Nanobody design against an actinomycete polyketide cyclase

The target is a polyketide cyclase from Actinomycetes, possibly one domain of the full protein. The site is a surface of beta strands and their adjoining loops.

Target sequence: MWTTGTHVDASPDVVWQILTDLDLWPKWGPTVSRARLTAGPLELGARGTVTTPVGISVPFEITDFEPEHRWAWKVAGIPATAHGVSPQQSGCRVWMSSPVWAPAYLPVLAVAVHRIAEMAEHVNAG

Starting nanobody (VHH): QVQLQESGGGLVQPGGSLRLSCAASGTVDGFFLMGWYRQAPGKERELVASIDDDDRTNYAESVEGRFTISRDNVKNTLYLQMNSLKPEDTAMYYCRDEVDGSWGQGTQVTVSS

A model of the two together, with the target as the first chain:
Amino acid sequence: MWTTGTHVDASPDVVWQILTDLDLWPKWGPTVSRARLTAGPLELGARGTVTTPVGISVPFEITDFEPEHRWAWKVAGIPATAHGVSPQQSGCRVWMSSPVWAPAYLPVLAVAVHRIAEMAEHVNAG
Amino acid sequence: QVQLQESGGGLVQPGGSLRLSCAASGTVDGFFLMGWYRQAPGKERELVASIDDDDRTNYAESVEGRFTISRDNVKNTLYLQMNSLKPEDTAMYYCRDEVDGSWGQGTQVTVSS
């Protein structure tokens, strides 16, 4: 796995909500314009559809889910990225990883973690 | 796939010290975020300390000031220095790679007079 992350001056709970609220994915995910669950809450085995900015929709399935900590998924049947948050002495650390075969996606994840940090710190300040 | 093996546990008197080690092997992109957890009998596993790739640390309130997490990136080894040990520190101690989600098998620490 290739991993990137950043420190966030906000509660890990705030970051976790940003990571798991599908309405917010387009705000931090550069390759996401829309995401929907087929049914039920986000959890292990949850399925849905994610749409790219150019309008292409693909199915996803949540393959790892640890509440308040991490989740990972398959997209179009292919293992994809992982996402997580861990507490720190002050604030937290948000991180994302790409499969070993997709190192070129790491800059996209770097943008995503920085956007999440900004979003979370704005909520905490306001 | 990261493989983790803890060592350094044992029996110690209250006020004593132990140093736990966690050797990592397999294909890794370096230690990004590592943690020590412990599980006492009848309790849930709890985070004791963590360290990230910038050497930022986090400690459980119950161990702050007594325990120190560190790592050696050349040896791919994570450490937990435990000082001023108390009977309530008795537990099985586990290391974890937080990104991979891998656990070690654990090492027993017993603090008893």

Residues are numbered sequentially along each chain, not by an antibody scheme. All structures and effects here come from comparing computed models, and none is measured.

In the starting model, the binder's CDR1 and CDR3 meet target T3 and W95, CDR2 lies along target P87, Q88, Q89 and R93, and CDR3 also reaches target E66, H69 and R70. Each candidate is made from, and compared with, the parent sequence, meaning the best design so far. Mutations are always in the binder.

Candidate 1. With R96->A and E98->D, predicted engagement of the target wanes sharply. In the parent's CDR3, R96 forms a salt bridge with target E66, and E98 hydrogen bonds to target H69. The variant cannot be placed reliably on the target. Removing the charge or shortening the acid could each be responsible, and neither mutation is kept.

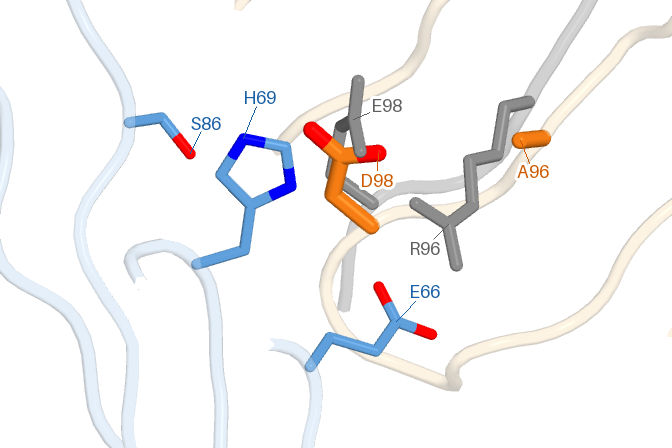
R96->A and E98->D near target E66, H69 and S86, with old side chains gray, new ones orange and target residues blue. Throughout, dashed lines are the polar contacts of just the one model drawn; only those that persist from model to model count as bonds in the text.

Candidate 2. D29->N, D52->K and Y59->K together severely impair predicted binding. Parent D29 and Y59 only graze the target, whereas D52 in CDR2 hydrogen bonds to target Q88 and pairs with target R93. No dependable binding geometry emerges. Repulsion between the new lysine and that arginine is a likely cause, though it is not tested alone. The parent sequence stays.

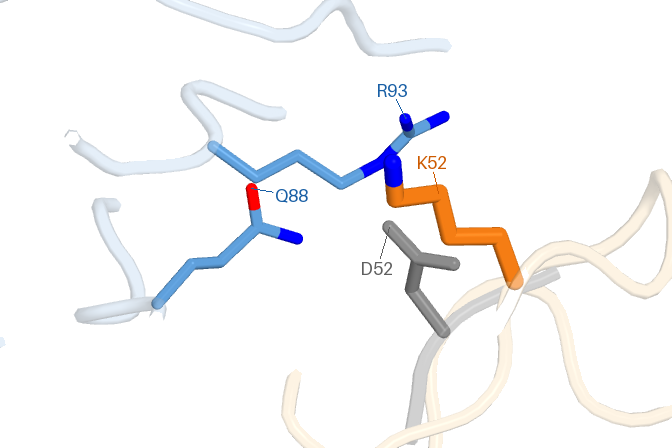
D52->K beside target Q88 and R93.

Candidate 3. D29->S, S50->I and G101->A appear to improve binding in the model. A101 in CDR3 rests against target R70, where glycine has no steady contact. S29 only brushes target M1 and T3, as I50 does target S86 and P87. Elsewhere, binder L33 meets target S86, and binder T57 gains a backbone-to-backbone hydrogen bond with target Q89. This comparison cannot divide the credit, and all three mutations enter the parent sequence.

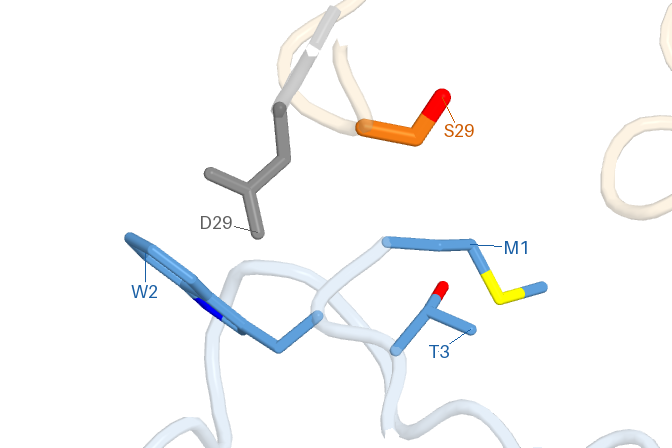
D29->S near target M1, W2 and T3.

Candidate 4. For T57->I with R96->Y, the computed verdict is strongly destabilizing for binding. Parent T57 bonds to the backbone of target Q89, and R96 engages target E66 and H69. The variant finds no convincing placement and is dropped. Tyrosine cannot form the salt bridge, so its loss is a suspect shared with candidate 1, although both candidates carry a second mutation.

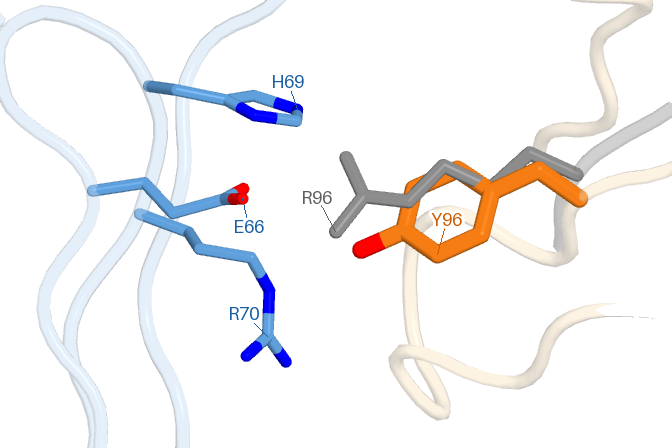
R96->Y with target E66, H69 and R70.

Candidate 5. In silico, G30->S should leave affinity about the same. Neither residue makes steady target contact from this CDR1 position. Binder T57 loses its bond to target Q89 and binder N58 its packing on target P87, without evident cost. The parent keeps G30.

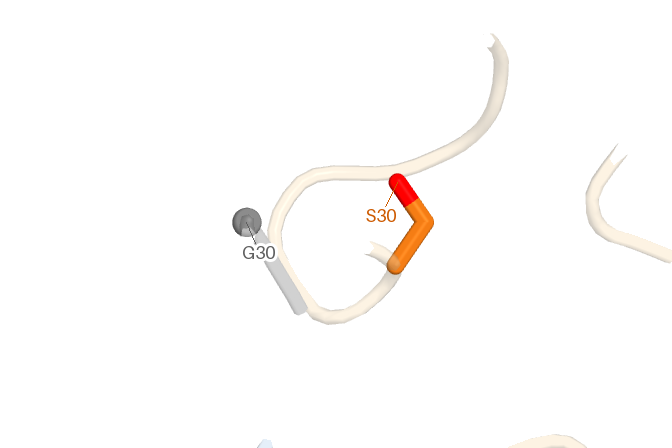
G30->S, with the old binder laid onto the new pose and no target residue close enough to draw.

Candidate 6. With R56->T, N58->S and V99->I, modelled engagement weakens. The shorter CDR2 residues still touch target Q88, but position 56 gives up target H7 and position 58 gives up target P87. I99 keeps valine's contacts and adds target M1. Binder F32 shifts from target W95 to R93, while binder D54 and T57 lose their links to target R93 and Q89. Thinner CDR2 packing may explain the decline, as may crowding by isoleucine. None is kept.

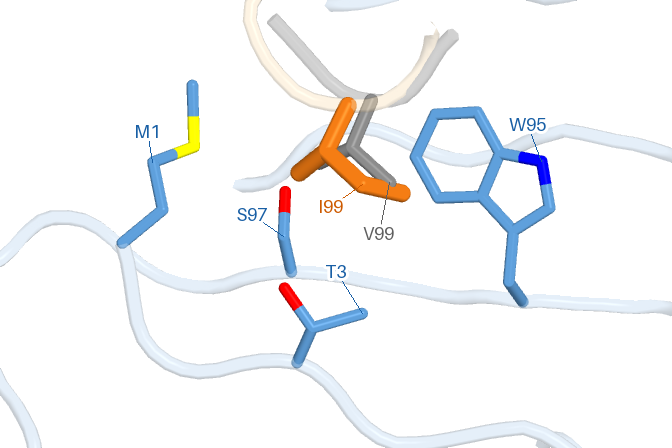
V99->I among target M1, T3, W95 and S97.

Candidate 7. A101->G, a return to the starting residue, impairs predicted binding. Alanine packs against target R70, which glycine hardly reaches. This isolates one mutation from candidate 3 and suggests that the methyl group helps, through contact or by restraining CDR3. A101 stays.

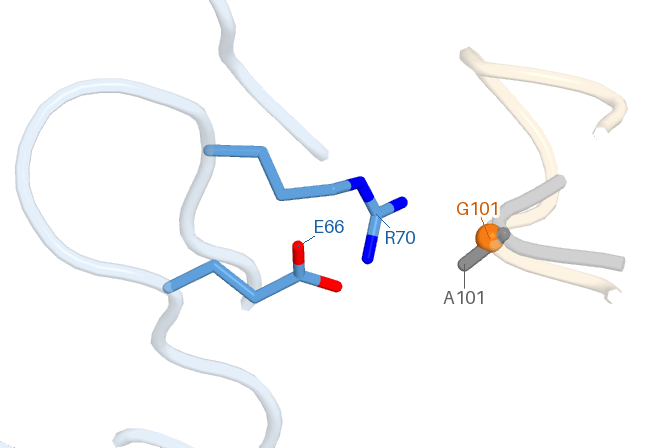
A101->G beside target E66 and R70.

Candidate 8. D53->Y and N58->H appear to have little net effect on modelled binding. Y53 trades a salt bridge with target R93 for packing against it, and H58 covers target P87 and Q88 as asparagine does. The charge at 53 seems dispensable, perhaps because binder D52 and D54 remain, though the two mutations could offset each other. The parent is unchanged.

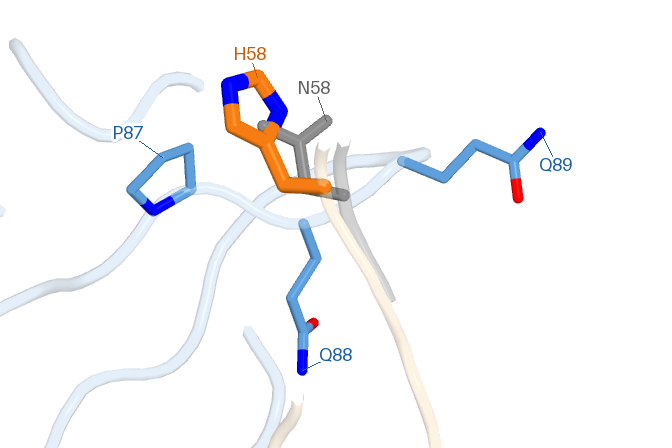
N58->H beside target P87, Q88 and Q89.

Candidate 9. For F32->I, the predicted verdict is a large loss of binding. F32 in CDR1 lies across target T3, T4 and W95, and with isoleucine the model has no trustworthy docking position. A broad aromatic ring probably covers this strand surface in a way that a smaller, branched side chain cannot. F32 is retained.

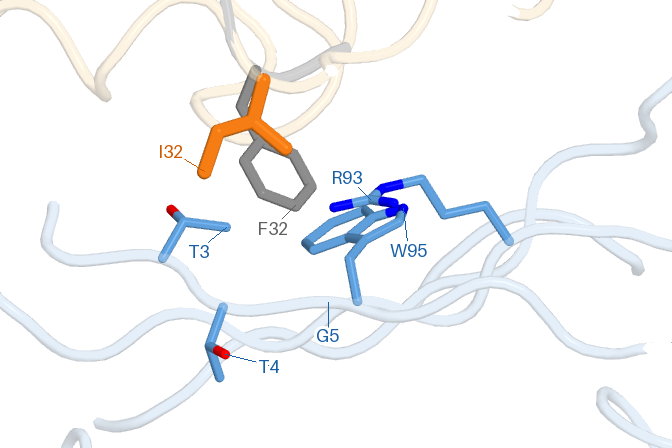
F32->I with target T3, T4, G5, R93 and W95.

Candidate 10. In silico, N58->Y should raise affinity. Both residues pack against target P87 and Q88, so the contact partners alone do not explain the gain. Tyrosine may cover the proline more fully than asparagine, serine or histidine, as large aromatic rings often pair well with proline. Y58 joins the parent sequence.

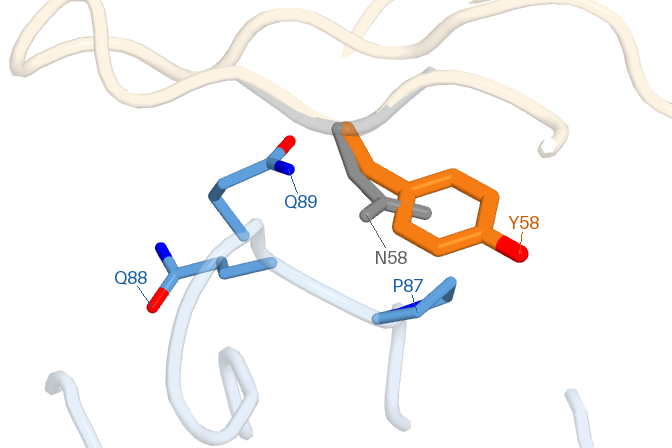
N58->Y beside target P87, Q88 and Q89.

Candidate 11. With V28->T and I50->S, predicted engagement intensifies. Position 28 has no steady target contact before or after. I50 packs against target P87 in this parent, whereas the restored serine only skims it, and binder L33 loses contact with target S86. The contacts do not account for the improvement, but isoleucine at 50 is evidently unnecessary here. Both mutations carry forward.

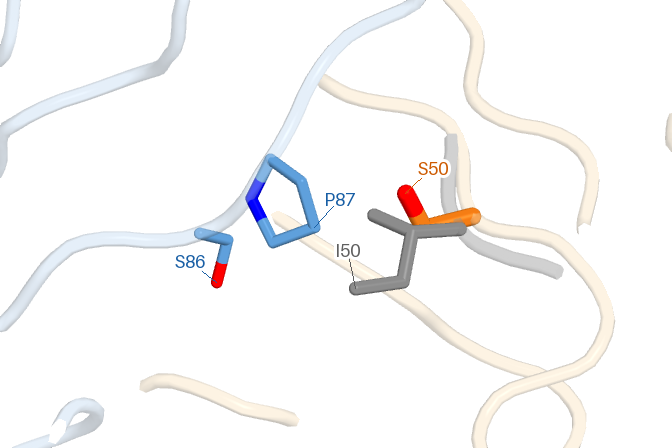
I50->S near target S86 and P87.

Candidate 12. R56->W and Y59->D together impair computed binding. Arginine spans target H7 and Q88, while tryptophan keeps only H7. D59 hydrogen bonds to target Q89 in place of the backbone bond from Y59, and binder E64 loses its own bond to that glutamine. A long, flexible side chain may suit position 56 better, but the effects are not separated. Neither is kept.

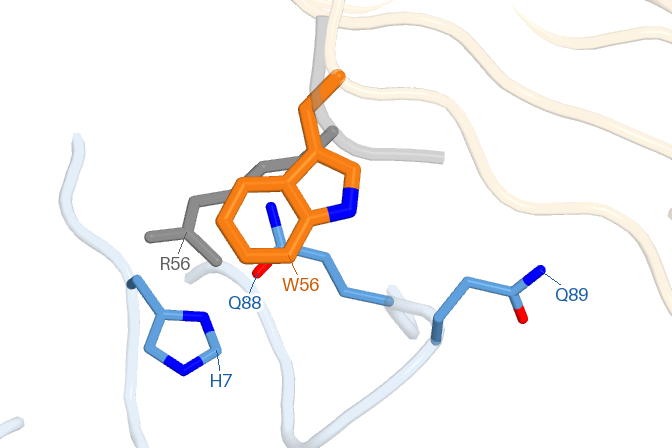
R56->W with target H7, Q88 and Q89.

Candidate 13. V99->A appears to impair modelled binding greatly. Alanine still touches target T3 and W95, but the backbone hydrogen bond to target R70 disappears, and a new contact between binder F32 and target G5 does not compensate. The smaller side chain probably fills the space poorly and lets CDR3 shift. The parent stays.

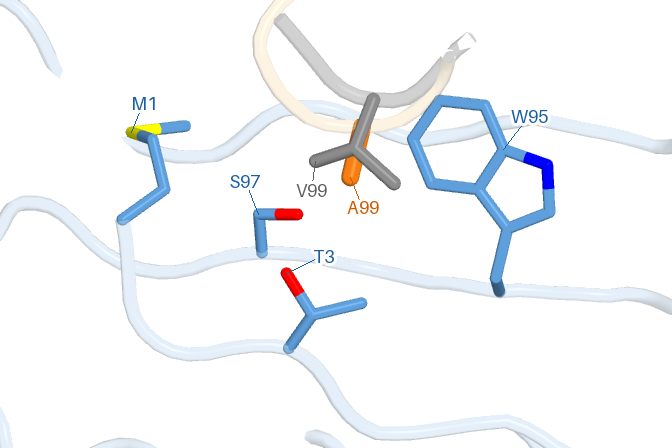
V99->A among target M1, T3, W95 and S97.

Candidate 14. For F31->L with V99->P, the computed verdict is stabilizing for binding. P99 preserves the packing on target T3 and W95 and the backbone bond to target R70. Position 31 has no steady contact either way, yet binder T28 and S29 gain hydrogen bonds to the backbone of target M1 and T3, respectively. Proline may stiffen CDR3 while offering valine-like bulk, or leucine may let CDR1 settle. Both enter the parent sequence.

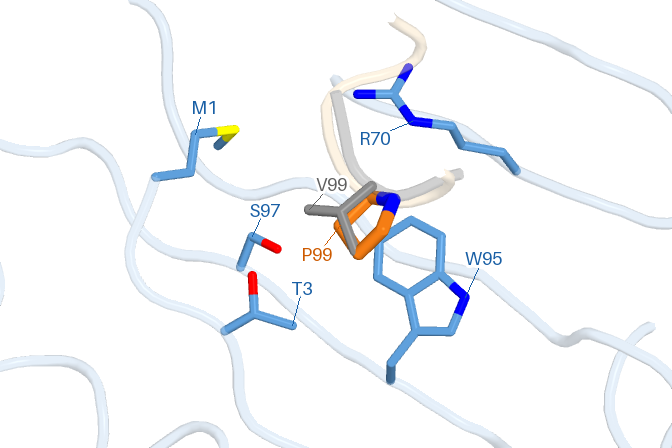
V99->P among target M1, T3, R70, W95 and S97.

Candidate 15. In silico, R96->P and D100->T should lower affinity steeply. Parent R96 pairs with target E66, while D100 makes only glancing contact with target M1 and R70. The variant has no reliable placement and is discarded. Loss of the salt bridge is again plausible, and proline may also distort the base of CDR3.

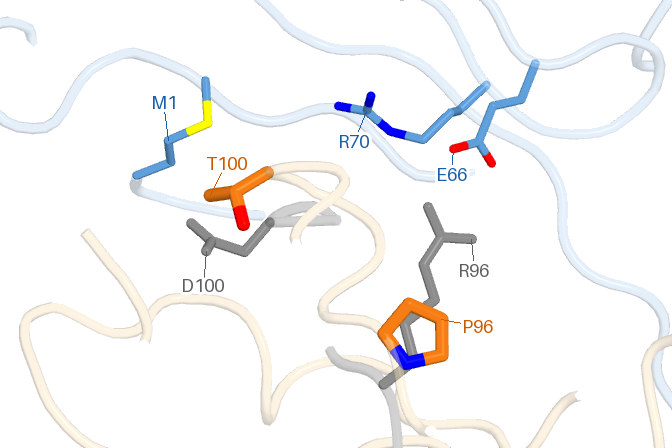
R96->P and D100->T near target M1, E66 and R70.

Candidate 16. With D52->E, predicted engagement wanes. Glutamate keeps the hydrogen bond to target Q88 and the salt bridge to target R93, but its neighbours rearrange. Binder D54 loses its salt bridge and binder T57 its backbone bond. Binder R56 swaps packing on target H7 for hydrogen bonds to H7 and Q88, and binder F32 meets target R93. The extra methylene seems to unsettle a closely fitted network, so D52 stays.

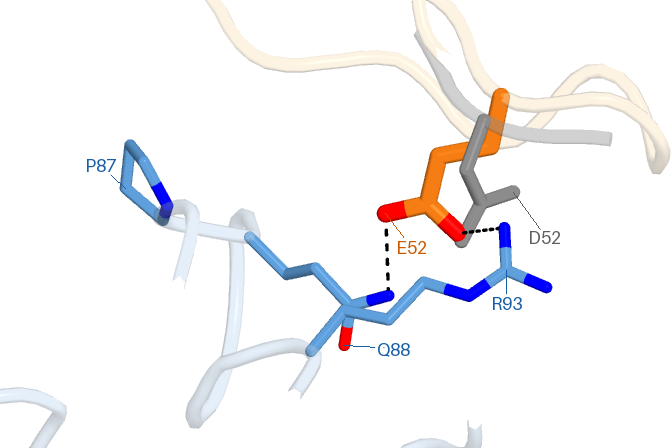
D52->E beside target P87, Q88 and R93.

The best design is candidate 14, which has a confidently modelled interface and is predicted to bind far better than the start. It carries V28->T, D29->S, F31->L, N58->Y, V99->P and G101->A.

Final sequence: QVQLQESGGGLVQPGGSLRLSCAASGTTSGLFLMGWYRQAPGKERELVASIDDDDRTYYAESVEGRFTISRDNVKNTLYLQMNSLKPEDTAMYYCRDEPDASWGQGTQVTVSS

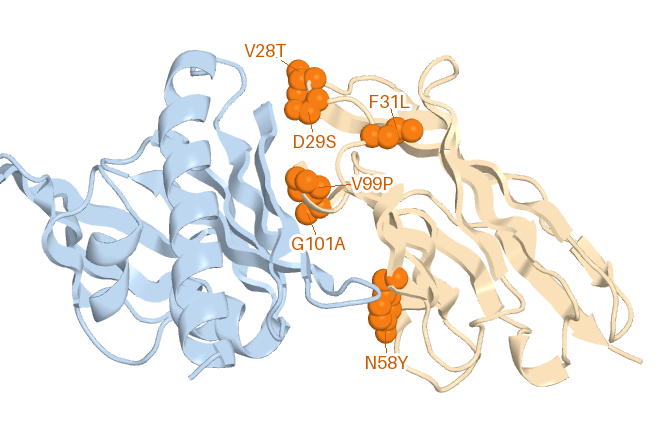
The final complex, with the target pale blue, the binder pale orange and side chains that differ from the start as orange spheres.

The predictions favor a binder that covers target T3 and W95 with an aromatic F32 and a medium-sized nonpolar residue at 99, proline or valine. Around this patch, they favor tyrosine at 58 against target P87 and Q88, and alanine at 101 against target R70. Complementary charges flank it: a short acid at 52 faces target R93, and R96 faces target E66. Small hydroxyl residues at 28 and 29 can bond to the target's N-terminal backbone, though their separate value is untested.

The models disfavor isoleucine at 32, alanine at 99, glycine at 101 and a longer acid at 52. They also disfavor a positive charge at 52 and replacement of R56 or R96, although that evidence comes only from combined mutations.